Mutating a nanobody against a NIPSNAP family protein

The target was a NIPSNAP family protein from Serratia ficaria, possibly a single domain of it: MSRVIEVLQYTLKPGSGAAFHDIMKNQSVPLHQKSGVNILRFGNSLHDPDSYYLVRSFLNSSEMESQLAQFYADACWREGPRGAIINMISESHRVVILGDSLT

The starting binder was a nanobody of 125 residues: EVQLVESGGGLVQPGGSLRLSCAASGFTSKKYSTAWFRQAPGKEREGVSGIHTIFRETYYADSVKGRFTISSDNAKNTVYLQMNSLRPEDTAVYYCARVVDTVTKSLDPSDYDYWGKGTLVTVSS

Structure prediction before any mutation:
Amino acid sequence: MSRVIEVLQYTLKPGSGAAFHDIMKNQSVPLHQKSGVNILRFGNSLHDPDSYYLVRSFLNSSEMESQLAQFYADACWREGPRGAIINMISESHRVVILGDSLT
Amino acid sequence: EVQLVESGGGLVQPGGSLRLSCAASGFTSKKYSTAWFRQAPGKEREGVSGIHTIFRETYYADSVKGRFTISSDNAKNTVYLQMNSLRPEDTAVYYCARVVDTVTKSLDPSDYDYWGKGTLVTVSS
Repeated sequence: MSRVIEVLQYTLKPGSGAAFHDIMKNQSVPLHQKSGVNILRFGNSLHDPDSYYLVRSFLNSSEMESQLAQFYADACWREGPRGAIINMISESHRVVILGDSLT
Repeated sequence: EVQLVESGGGLVQPGGSLRLSCAASGFTSKKYSTAWFRQAPGKEREGVSGIHTIFRETYYADSVKGRFTISSDNAKNTVYLQMNSLRPEDTAVYYCARVVDTVTKSLDPSDYDYWGKGTLVTVSS
């Protein structure tokens, strides 16, 4: 059975792309790794540093919802990067695709 | 302009289930919290559950944890409250409320700017 891939795009406040990436690299990504949430790719878009992508992989849709709910409920997230990250995001878009779609 | 409309209330036996809906229209912000509040006769309005859009973060009053589940459907611009294992003390008018452009995760009514008219839930034999 194919894995599912979550593709996120964040529209950031103008001028915040570099600061957002620093928080992603230094705080959010390490927390994902510690929690066992698999990030495939993340970064600023080449065309606009204030357009940011995050791609995560999960066994299936049920595990995706469960793992993400646990991750965002954790004290390390809530008391760590959450406030700064949400403050810099103006809009978020989400699609969920089958992993086979990337081959 | 902006509107929140609750539906799905009704009469149900103890131990039963209901699903409330909060349909939103006229809102332009994509960053917001939507929360459910309830008010029984003679009591203060109290927070039940909320959801924040950016990471779909959910939060619950202790009295409903494990029994109620909040969710959202972006395509329908609707937030749901699934209420299971209902008890007589859950009887109240349930209100949907929203605050936009915020990091807030709060069950304090004073933090919310927009309110629906409410839907009645009665849990009785």

The site combined a helical surface of the target, including Tyr72, Trp77, Arg78, Arg82, Ile85, Ile86 and Asn87, with the loop residue Ile89 and the strand residues Tyr10 and Ser90 to Ser92. The nanobody met it with all three of its binding loops, CDR1, CDR2 and CDR3. Residues are numbered sequentially along each chain, not by an antibody scheme. All structures were predicted, and every outcome was computed from those predicted interfaces, not measured.

The first design had glycine in place of the binder's Lys105, a CDR3 residue that lay against the target's Arg82, positive charge beside positive charge. With this mutation, the complex was predicted to form more readily. Gly105 only grazed Arg82, while the binder's Tyr59 gained a hydrogen bond to that arginine, and its Thr58 and Tyr59 both reached the target's Arg78. Removing the lysine probably relieved repulsion and let neighboring residues settle closer. This became the best design so far.

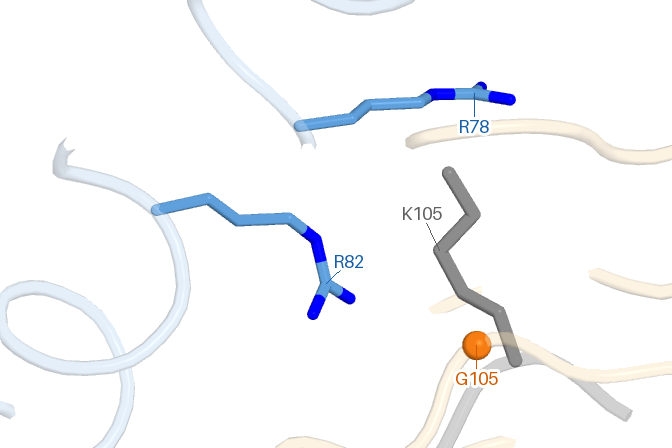
Glycine in place of Lys105 near the target's Arg78 and Arg82, with the old side chain in gray, the new residue in orange and target residues in blue. Dashes in these pictures mark polar contacts in a single prediction; the description keeps to bonds found in a majority of the models.

Next came leucine in place of Phe55, a CDR2 residue nestled among the target's Tyr10, Tyr72, Trp77, Ile85 and Ile86. The predicted effect on binding, judged against the best design so far, was neutral. Leucine kept these contacts except Ile85, and the binder's Ile54 gained a backbone hydrogen bond to the target's Ser92, though Thr58 lost its bond to Arg78. This hydrophobic pocket apparently did not require an aromatic ring. The mutation was not kept at this point.

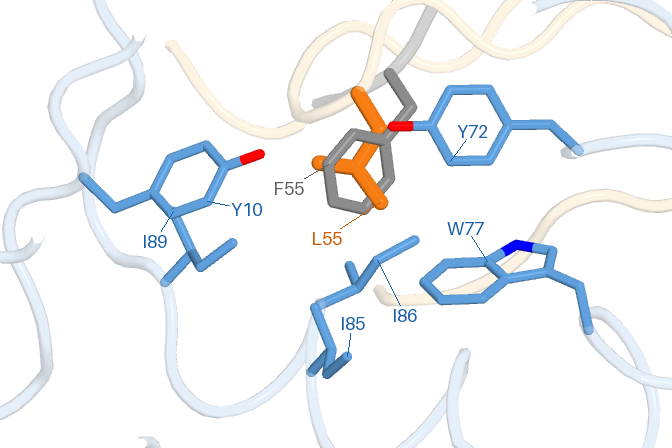
Leucine in place of Phe55, among the target's Tyr10, Tyr72, Trp77, Ile85 and Ile86.

The following design combined leucine in place of Phe55 with tyrosine in place of Glu57. This CDR2 glutamate touched the target's Tyr72, hydrogen-bonded to Trp77 and formed a salt bridge with Arg82. The variant's predicted affinity decreased sharply, and it could not be placed reliably on the target. Since leucine alone had been neutral, the likely cause was the tyrosine, which had no negative charge to offer Arg82.

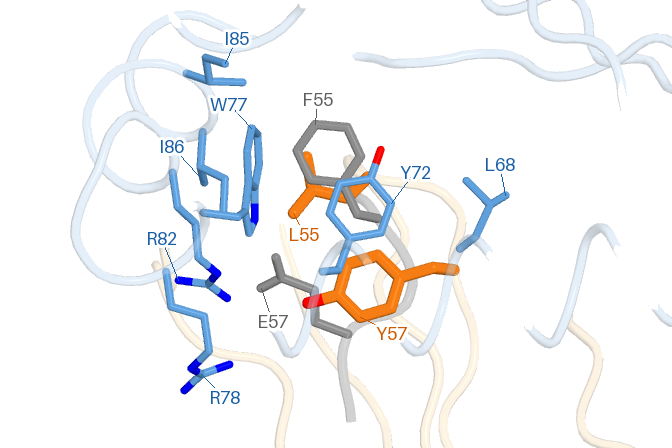
Leucine in place of Phe55 and tyrosine in place of Glu57, with the target's Tyr72, Trp77, Arg82 and Ile86.

Leucine in place of Phe55 was then paired with tyrosine in place of Lys31. This CDR1 lysine hydrogen-bonded to the target's backbone at Ile86, Asn87 and Ile89, and lay near the like charge of the target's Lys13. When the pair went into the binder, predicted affinity fell. Leu55 filled its pocket, but Tyr31 held on to Ile86 alone. The tyrosine was the likelier cause, since a hydroxyl cannot serve several backbone oxygens as well as a charged amino group can.

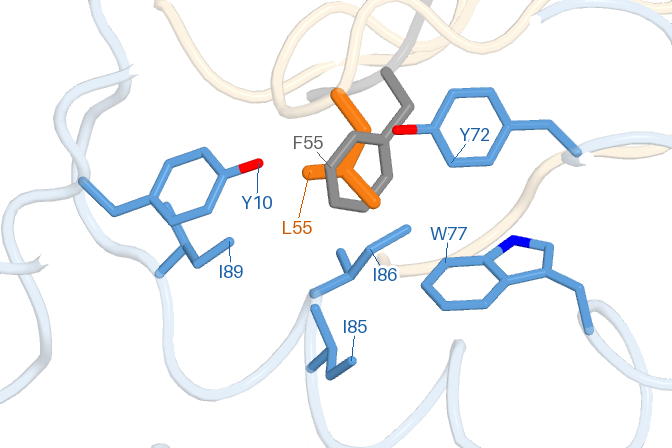
Leucine in place of Phe55, one of this design's mutations, with the target's Tyr10, Tyr72, Trp77, Ile85 and Ile86.

Another design had tryptophan in place of Phe55, in the hydrophobic pocket, and leucine in place of Arg56, which sat near the target's Arg94. The complex was predicted to form much less readily. Trp55 lost Tyr10, Leu56 found no lasting partner, and the binder's Glu57 lost its hydrogen bond to Trp77, while Thr58 and Tyr59 let go of Arg78. The larger ring may have displaced the loop, but the two mutations were never tested separately, so neither could be singled out.

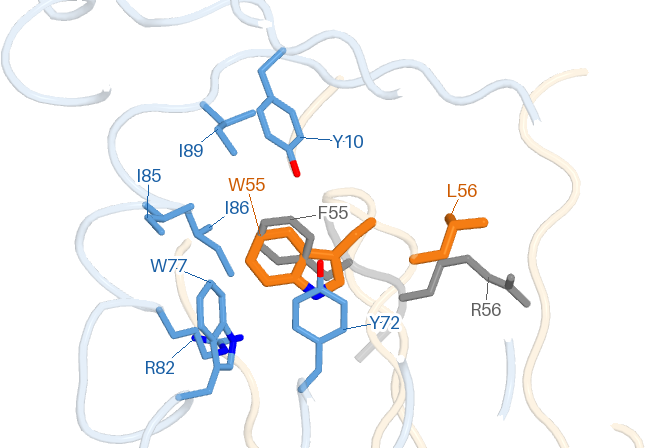
Tryptophan in place of Phe55 and leucine in place of Arg56, near the target's Tyr10, Tyr72, Trp77 and Ile86.

Isoleucine was then put in place of Glu57, the partner of the target's Tyr72, Trp77 and Arg82. The computed effect on binding was a large reduction, and the model gave no dependable arrangement of the complex. A hydrocarbon side chain can make neither a salt bridge nor a hydrogen bond, and hydrophobic contact seemed unable to compensate.

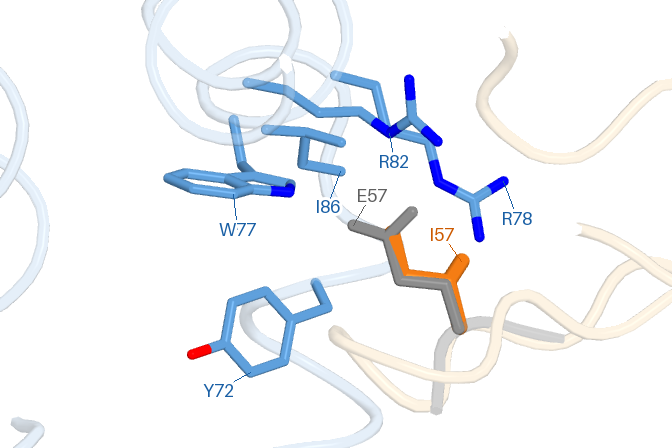
Isoleucine in place of Glu57, overlaid on the earlier design's pose, with the target's Tyr72, Trp77 and Arg82.

The next design had glutamate in place of Thr58, a CDR2 residue whose backbone hydrogen-bonded to the target's Arg78. Its predicted affinity was maintained. Glu58 made the same bond and gained no salt bridge, suggesting that the side chain here had little to do with the target. Threonine stayed.

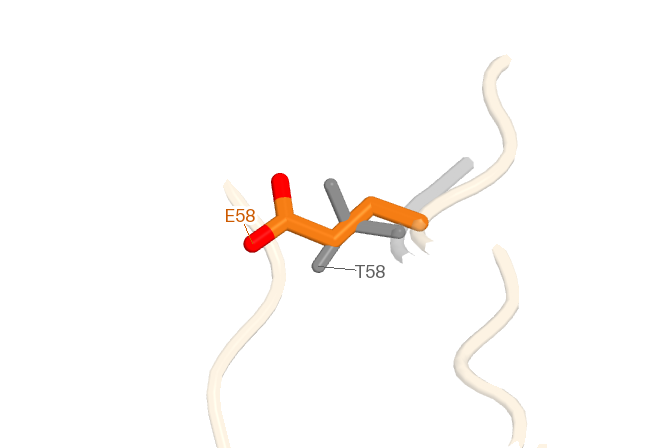
Glutamate in place of Thr58, with no target residue close enough to be drawn.

Leucine was tried in place of Lys31, the residue bonded to the target's backbone at Ile86, Asn87 and Ile89. With leucine in the binder, modelled affinity fell steeply, and the position of the nanobody became uncertain. That stretch of the target runs from the end of a helix into a loop, where exposed carbonyl oxygens typically welcome hydrogen-bond donors and positive charge. Leucine's side chain offered neither, which probably explained the loss.

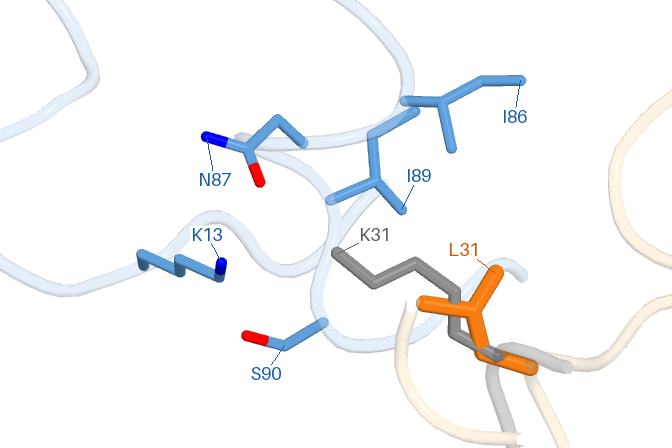
Leucine in place of Lys31, near the target's Lys13, Ile86, Asn87 and Ile89.

In CDR3, one design had serine in place of Thr102 and threonine in place of Val103. Thr102 only brushed the target's Ile86, whereas Val103 rested on Ile86 and Asn87 and made a backbone hydrogen bond to Arg82. The complex was expected to form about as readily as before. Ser102 had no consistent contact, and Thr103 kept all of valine's, probably because the two share a branched shape. Neither mutation was retained.

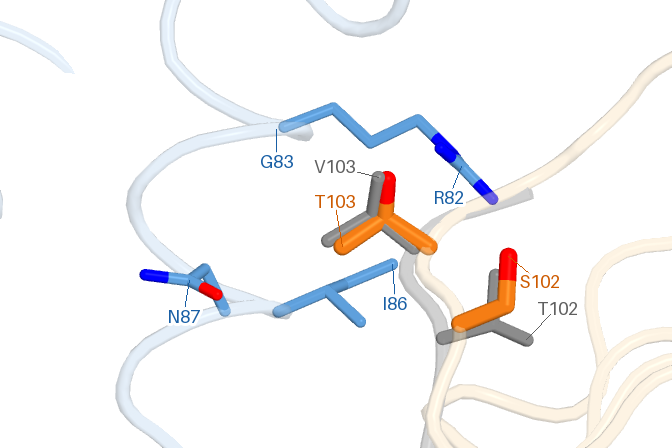
Serine in place of Thr102 and threonine in place of Val103, with the target's Arg82, Gly83, Ile86 and Asn87.

Threonine in place of Val103, beside the target's Ile86 and Asn87, was also combined with leucine in place of Phe55 in the pocket. The predicted effect on binding was neutral. Thr103 again preserved its contacts, and Leu55 again lost Ile85. The backbone bond to the target's Arg78 passed from the binder's Thr58 to Gly105, and Ile54 reached Ser92. Gains and losses apparently balanced, and the best design so far was unchanged.

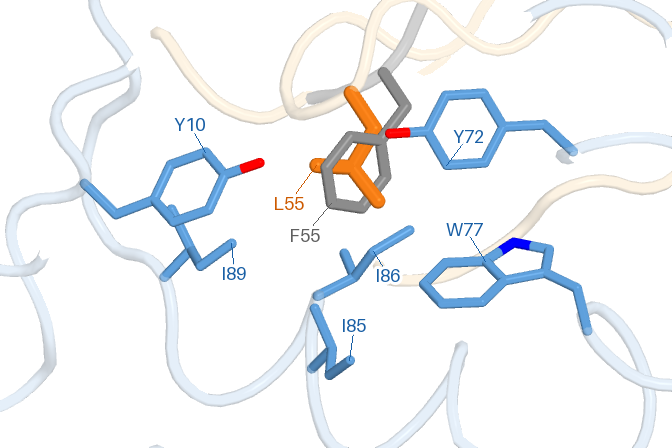
Leucine in place of Phe55, one of this design's mutations, with the target's Tyr10, Tyr72, Trp77 and Ile86.

Alanine was then put in place of Glu57, which was still paired with the target's Trp77 and Arg82. This variant's predicted affinity decreased greatly, and no trustworthy complex emerged. Alanine is too small to crowd anything, so the result pointed to the missing carboxylate, more than to bulk, as the trouble with tyrosine and isoleucine too.

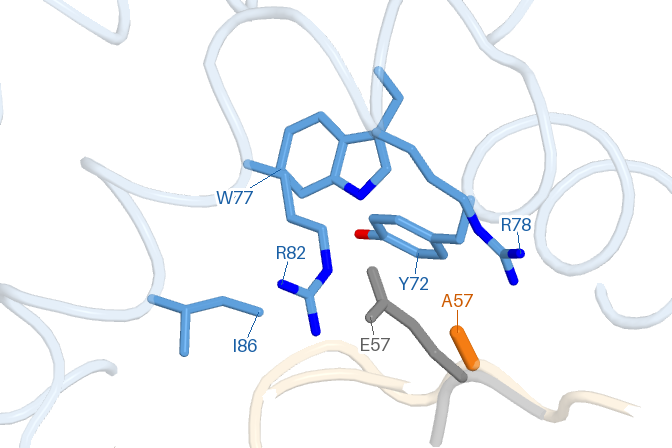
Alanine in place of Glu57, overlaid on the earlier design's pose, with the target's Tyr72, Trp77 and Arg82.

The next design had asparagine in place of Lys31, the donor to the target's backbone at Ile86, Asn87 and Ile89. When asparagine went in, computed affinity dropped a long way. Asn31 still hydrogen-bonded to Ile86 and Ile89, though not to Asn87. A short, neutral donor seemed a poor substitute for lysine's reach and charge, although the contacts did not explain why the loss was so large.

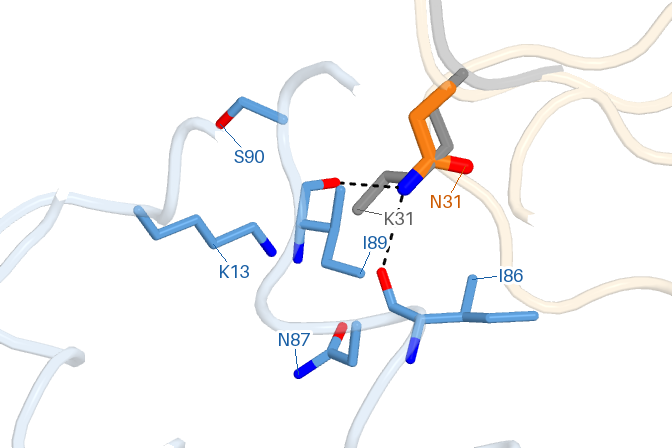
Asparagine in place of Lys31, near the target's Lys13, Ile86, Asn87 and Ile89.

Alanine was tried in place of Thr58, whose link to the target's Arg78 ran through its backbone. The complex was predicted to form about as readily with this mutation as without it. Ala58 kept the bond, as glutamate had, which supported the view that the main chain did the work here. The mutation was not carried forward.

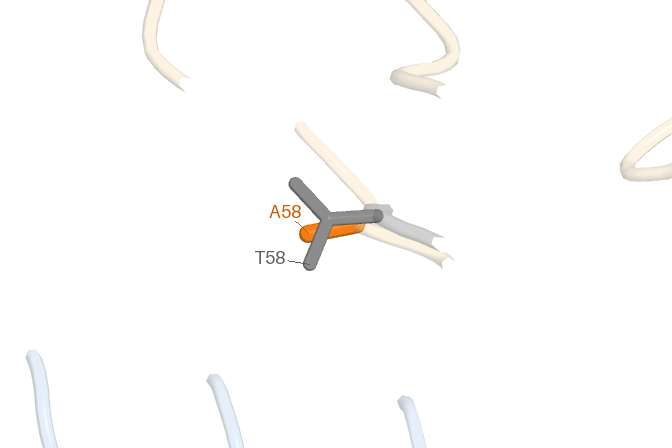
Alanine in place of Thr58, with no target residue near enough to be shown.

Then came valine in place of Glu57, facing the target's Tyr72, Trp77 and Arg82. The modelled effect on binding was a large reduction, with no settled placement of the nanobody. Like the other uncharged replacements, valine presumably left Arg82 without its charge partner.

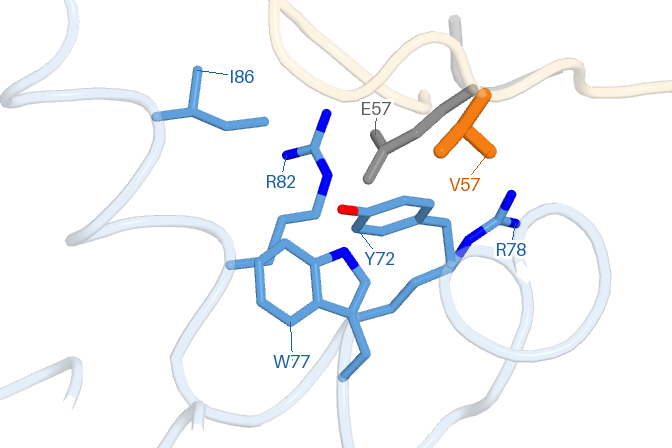
Valine in place of Glu57, overlaid on the earlier design's pose, with the target's Tyr72, Trp77 and Arg82.

Another design had aspartate in place of Glu57, at the same contacts with the target's Tyr72, Trp77 and Arg82. Its predicted affinity increased. Asp57 kept the salt bridge to Arg82 while giving up Tyr72 and the hydrogen bond to Trp77, so the charge appeared to be what mattered. Elsewhere the binder gained contact with Gly83 but lost it with Tyr10 and Glu91. A shorter, less flexible side chain may have held the salt bridge at lower cost, though the contacts alone did not explain the gain. This design, with Gly105 and Asp57, became the best so far.

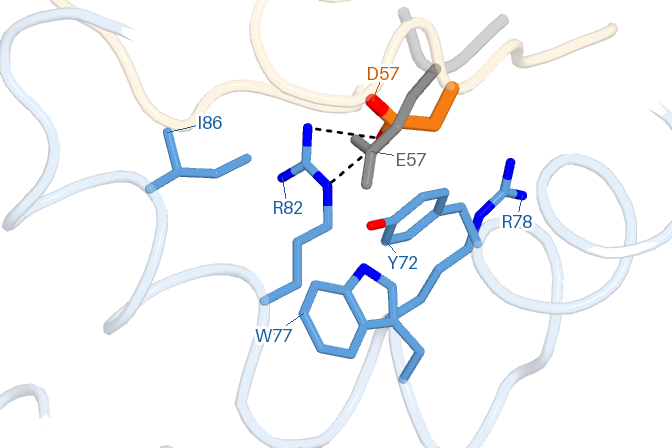
Aspartate in place of Glu57, with the target's Tyr72, Trp77, Arg78 and Arg82.

On that background came leucine in place of Phe55 and glutamate in place of Asp111. Phe55 now touched the target's Tyr72, Trp77, Ile85 and Ile86, while Asp111, in CDR3, had no regular contact with the target. With both in the binder, predicted affinity rose. Leu55 kept the same neighbors, and Glu111 also stayed clear of the target. Asp57 gained contact with Tyr72, Gly105 took over the bond to Arg78 from Thr58, and Tyr59 lost its bond to Arg82. The smaller leucine may have let the loop seat better, but this design alone could not divide the credit. It became the best design so far, with both mutations kept.

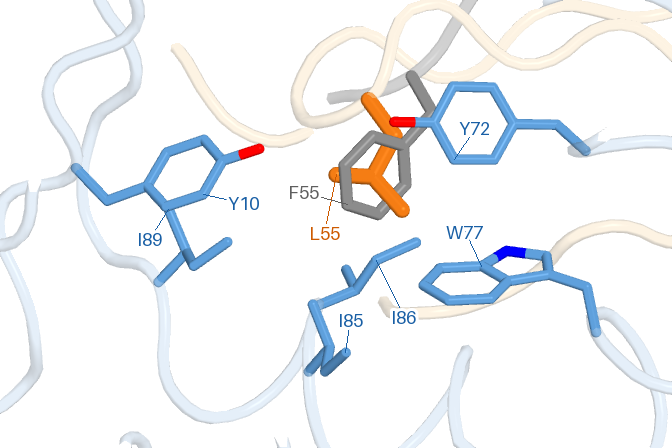
Leucine in place of Phe55, one of this design's mutations, among the target's Tyr72, Trp77, Ile85 and Ile86.

Glutamate was next put in place of Thr104, a CDR3 residue at the fringe of the target's Arg82. The complex was predicted to form less readily. Glu104 made a backbone hydrogen bond to Arg82 but no salt bridge, and the contacts did not account for the decline. An acid placed near an arginine was evidently no guarantee of a useful pairing.

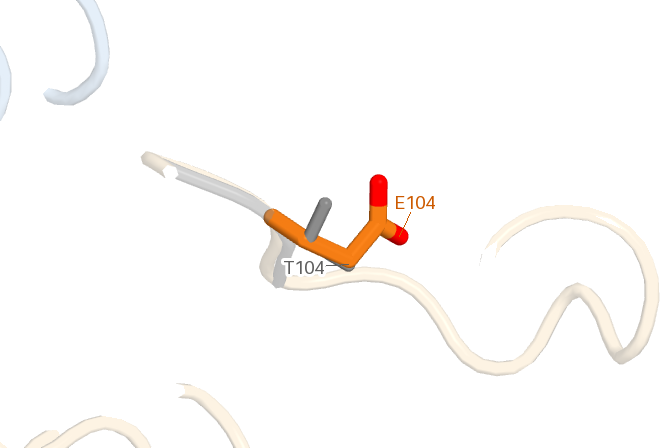
Glutamate in place of Thr104, with no target residue close enough to be drawn.

Threonine was tried in place of Lys31, which still bonded to the target's backbone at Ile86, Asn87 and Ile89. The expected effect on binding was a large reduction. Thr31 made no persistent contact, probably being too short to reach those oxygens. Like tyrosine, leucine and asparagine, it also lacked lysine's positive charge.

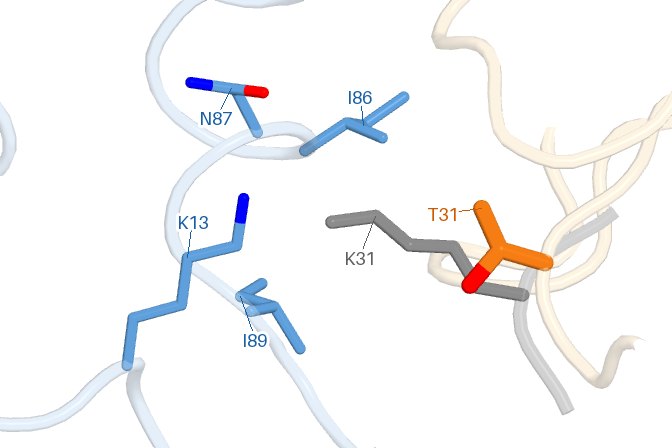
Threonine in place of Lys31, near the target's Lys13, Ile86, Asn87 and Ile89.

Phenylalanine was then put back in place of Leu55, against the target's Tyr72, Trp77, Ile85 and Ile86, with Glu111 retained. This variant's predicted affinity decreased. The ring touched the same residues, but the binder's Asp57 lost Tyr72 and its Arg56 no longer rested on the target's Arg94. This isolated a benefit of leucine in this background, although the swap had been neutral alongside Glu57. The best size for the pocket therefore seemed to depend on the surrounding residues, and leucine stayed.

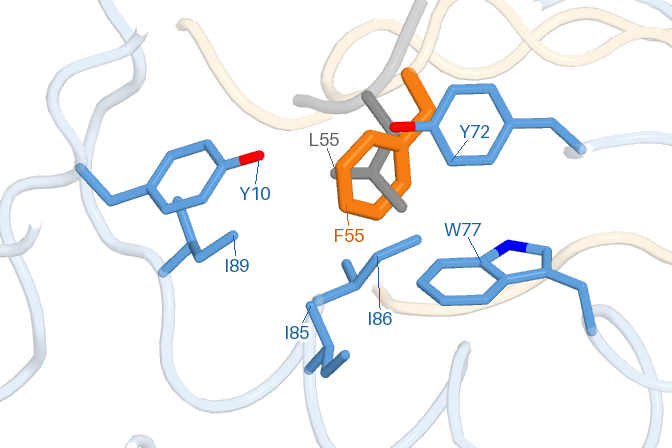
Phenylalanine in place of Leu55, with the target's Tyr10, Tyr72, Trp77, Ile85 and Ile86.

The best design overall carried Leu55, Asp57, Gly105 and Glu111. It was predicted to bind far better than the starting nanobody, and its interface was modelled with confidence.

Its sequence was: EVQLVESGGGLVQPGGSLRLSCAASGFTSKKYSTAWFRQAPGKEREGVSGIHTILRDTYYADSVKGRFTISSDNAKNTVYLQMNSLRPEDTAVYYCARVVDTVTGSLDPSEYDYWGKGTLVTVSS

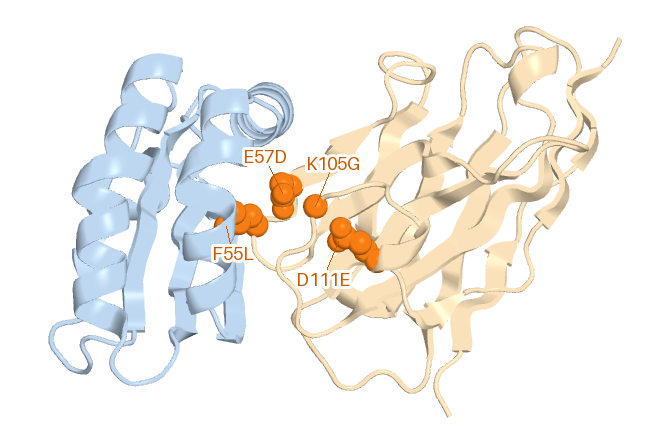
The final complex, with the target in pale blue, the binder in pale orange and the side chains that differ from the start as orange spheres.

The predictions favored an interface carried by binder positions 31, 55 and 57. Position 31 called for lysine, whose long, charged side chain reached the target's backbone at Ile86, Asn87 and Ile89. Position 57 called for an acid to pair with the target's Arg82, with aspartate preferred to glutamate. Position 55 suited a hydrophobic side chain of moderate size against the target's Tyr72, Trp77, Ile85 and Ile86, with leucine preferred in the final background. Around these, the binder's His52, Ile54 and Val103 covered the target's Ile86, and Lys30 and Arg56 formed salt bridges with the target's Glu91 and Glu65.

The predictions also favored glycine over lysine at binder position 105, and tolerated alanine or glutamate at 58, serine at 102 and threonine at 103. No separate benefit was established for Glu111. They argued against replacing Lys31, removing the negative charge at 57, keeping a lysine at 105 beside the target's Arg82, adding glutamate at 104, and combining tryptophan at 55 with leucine at 56.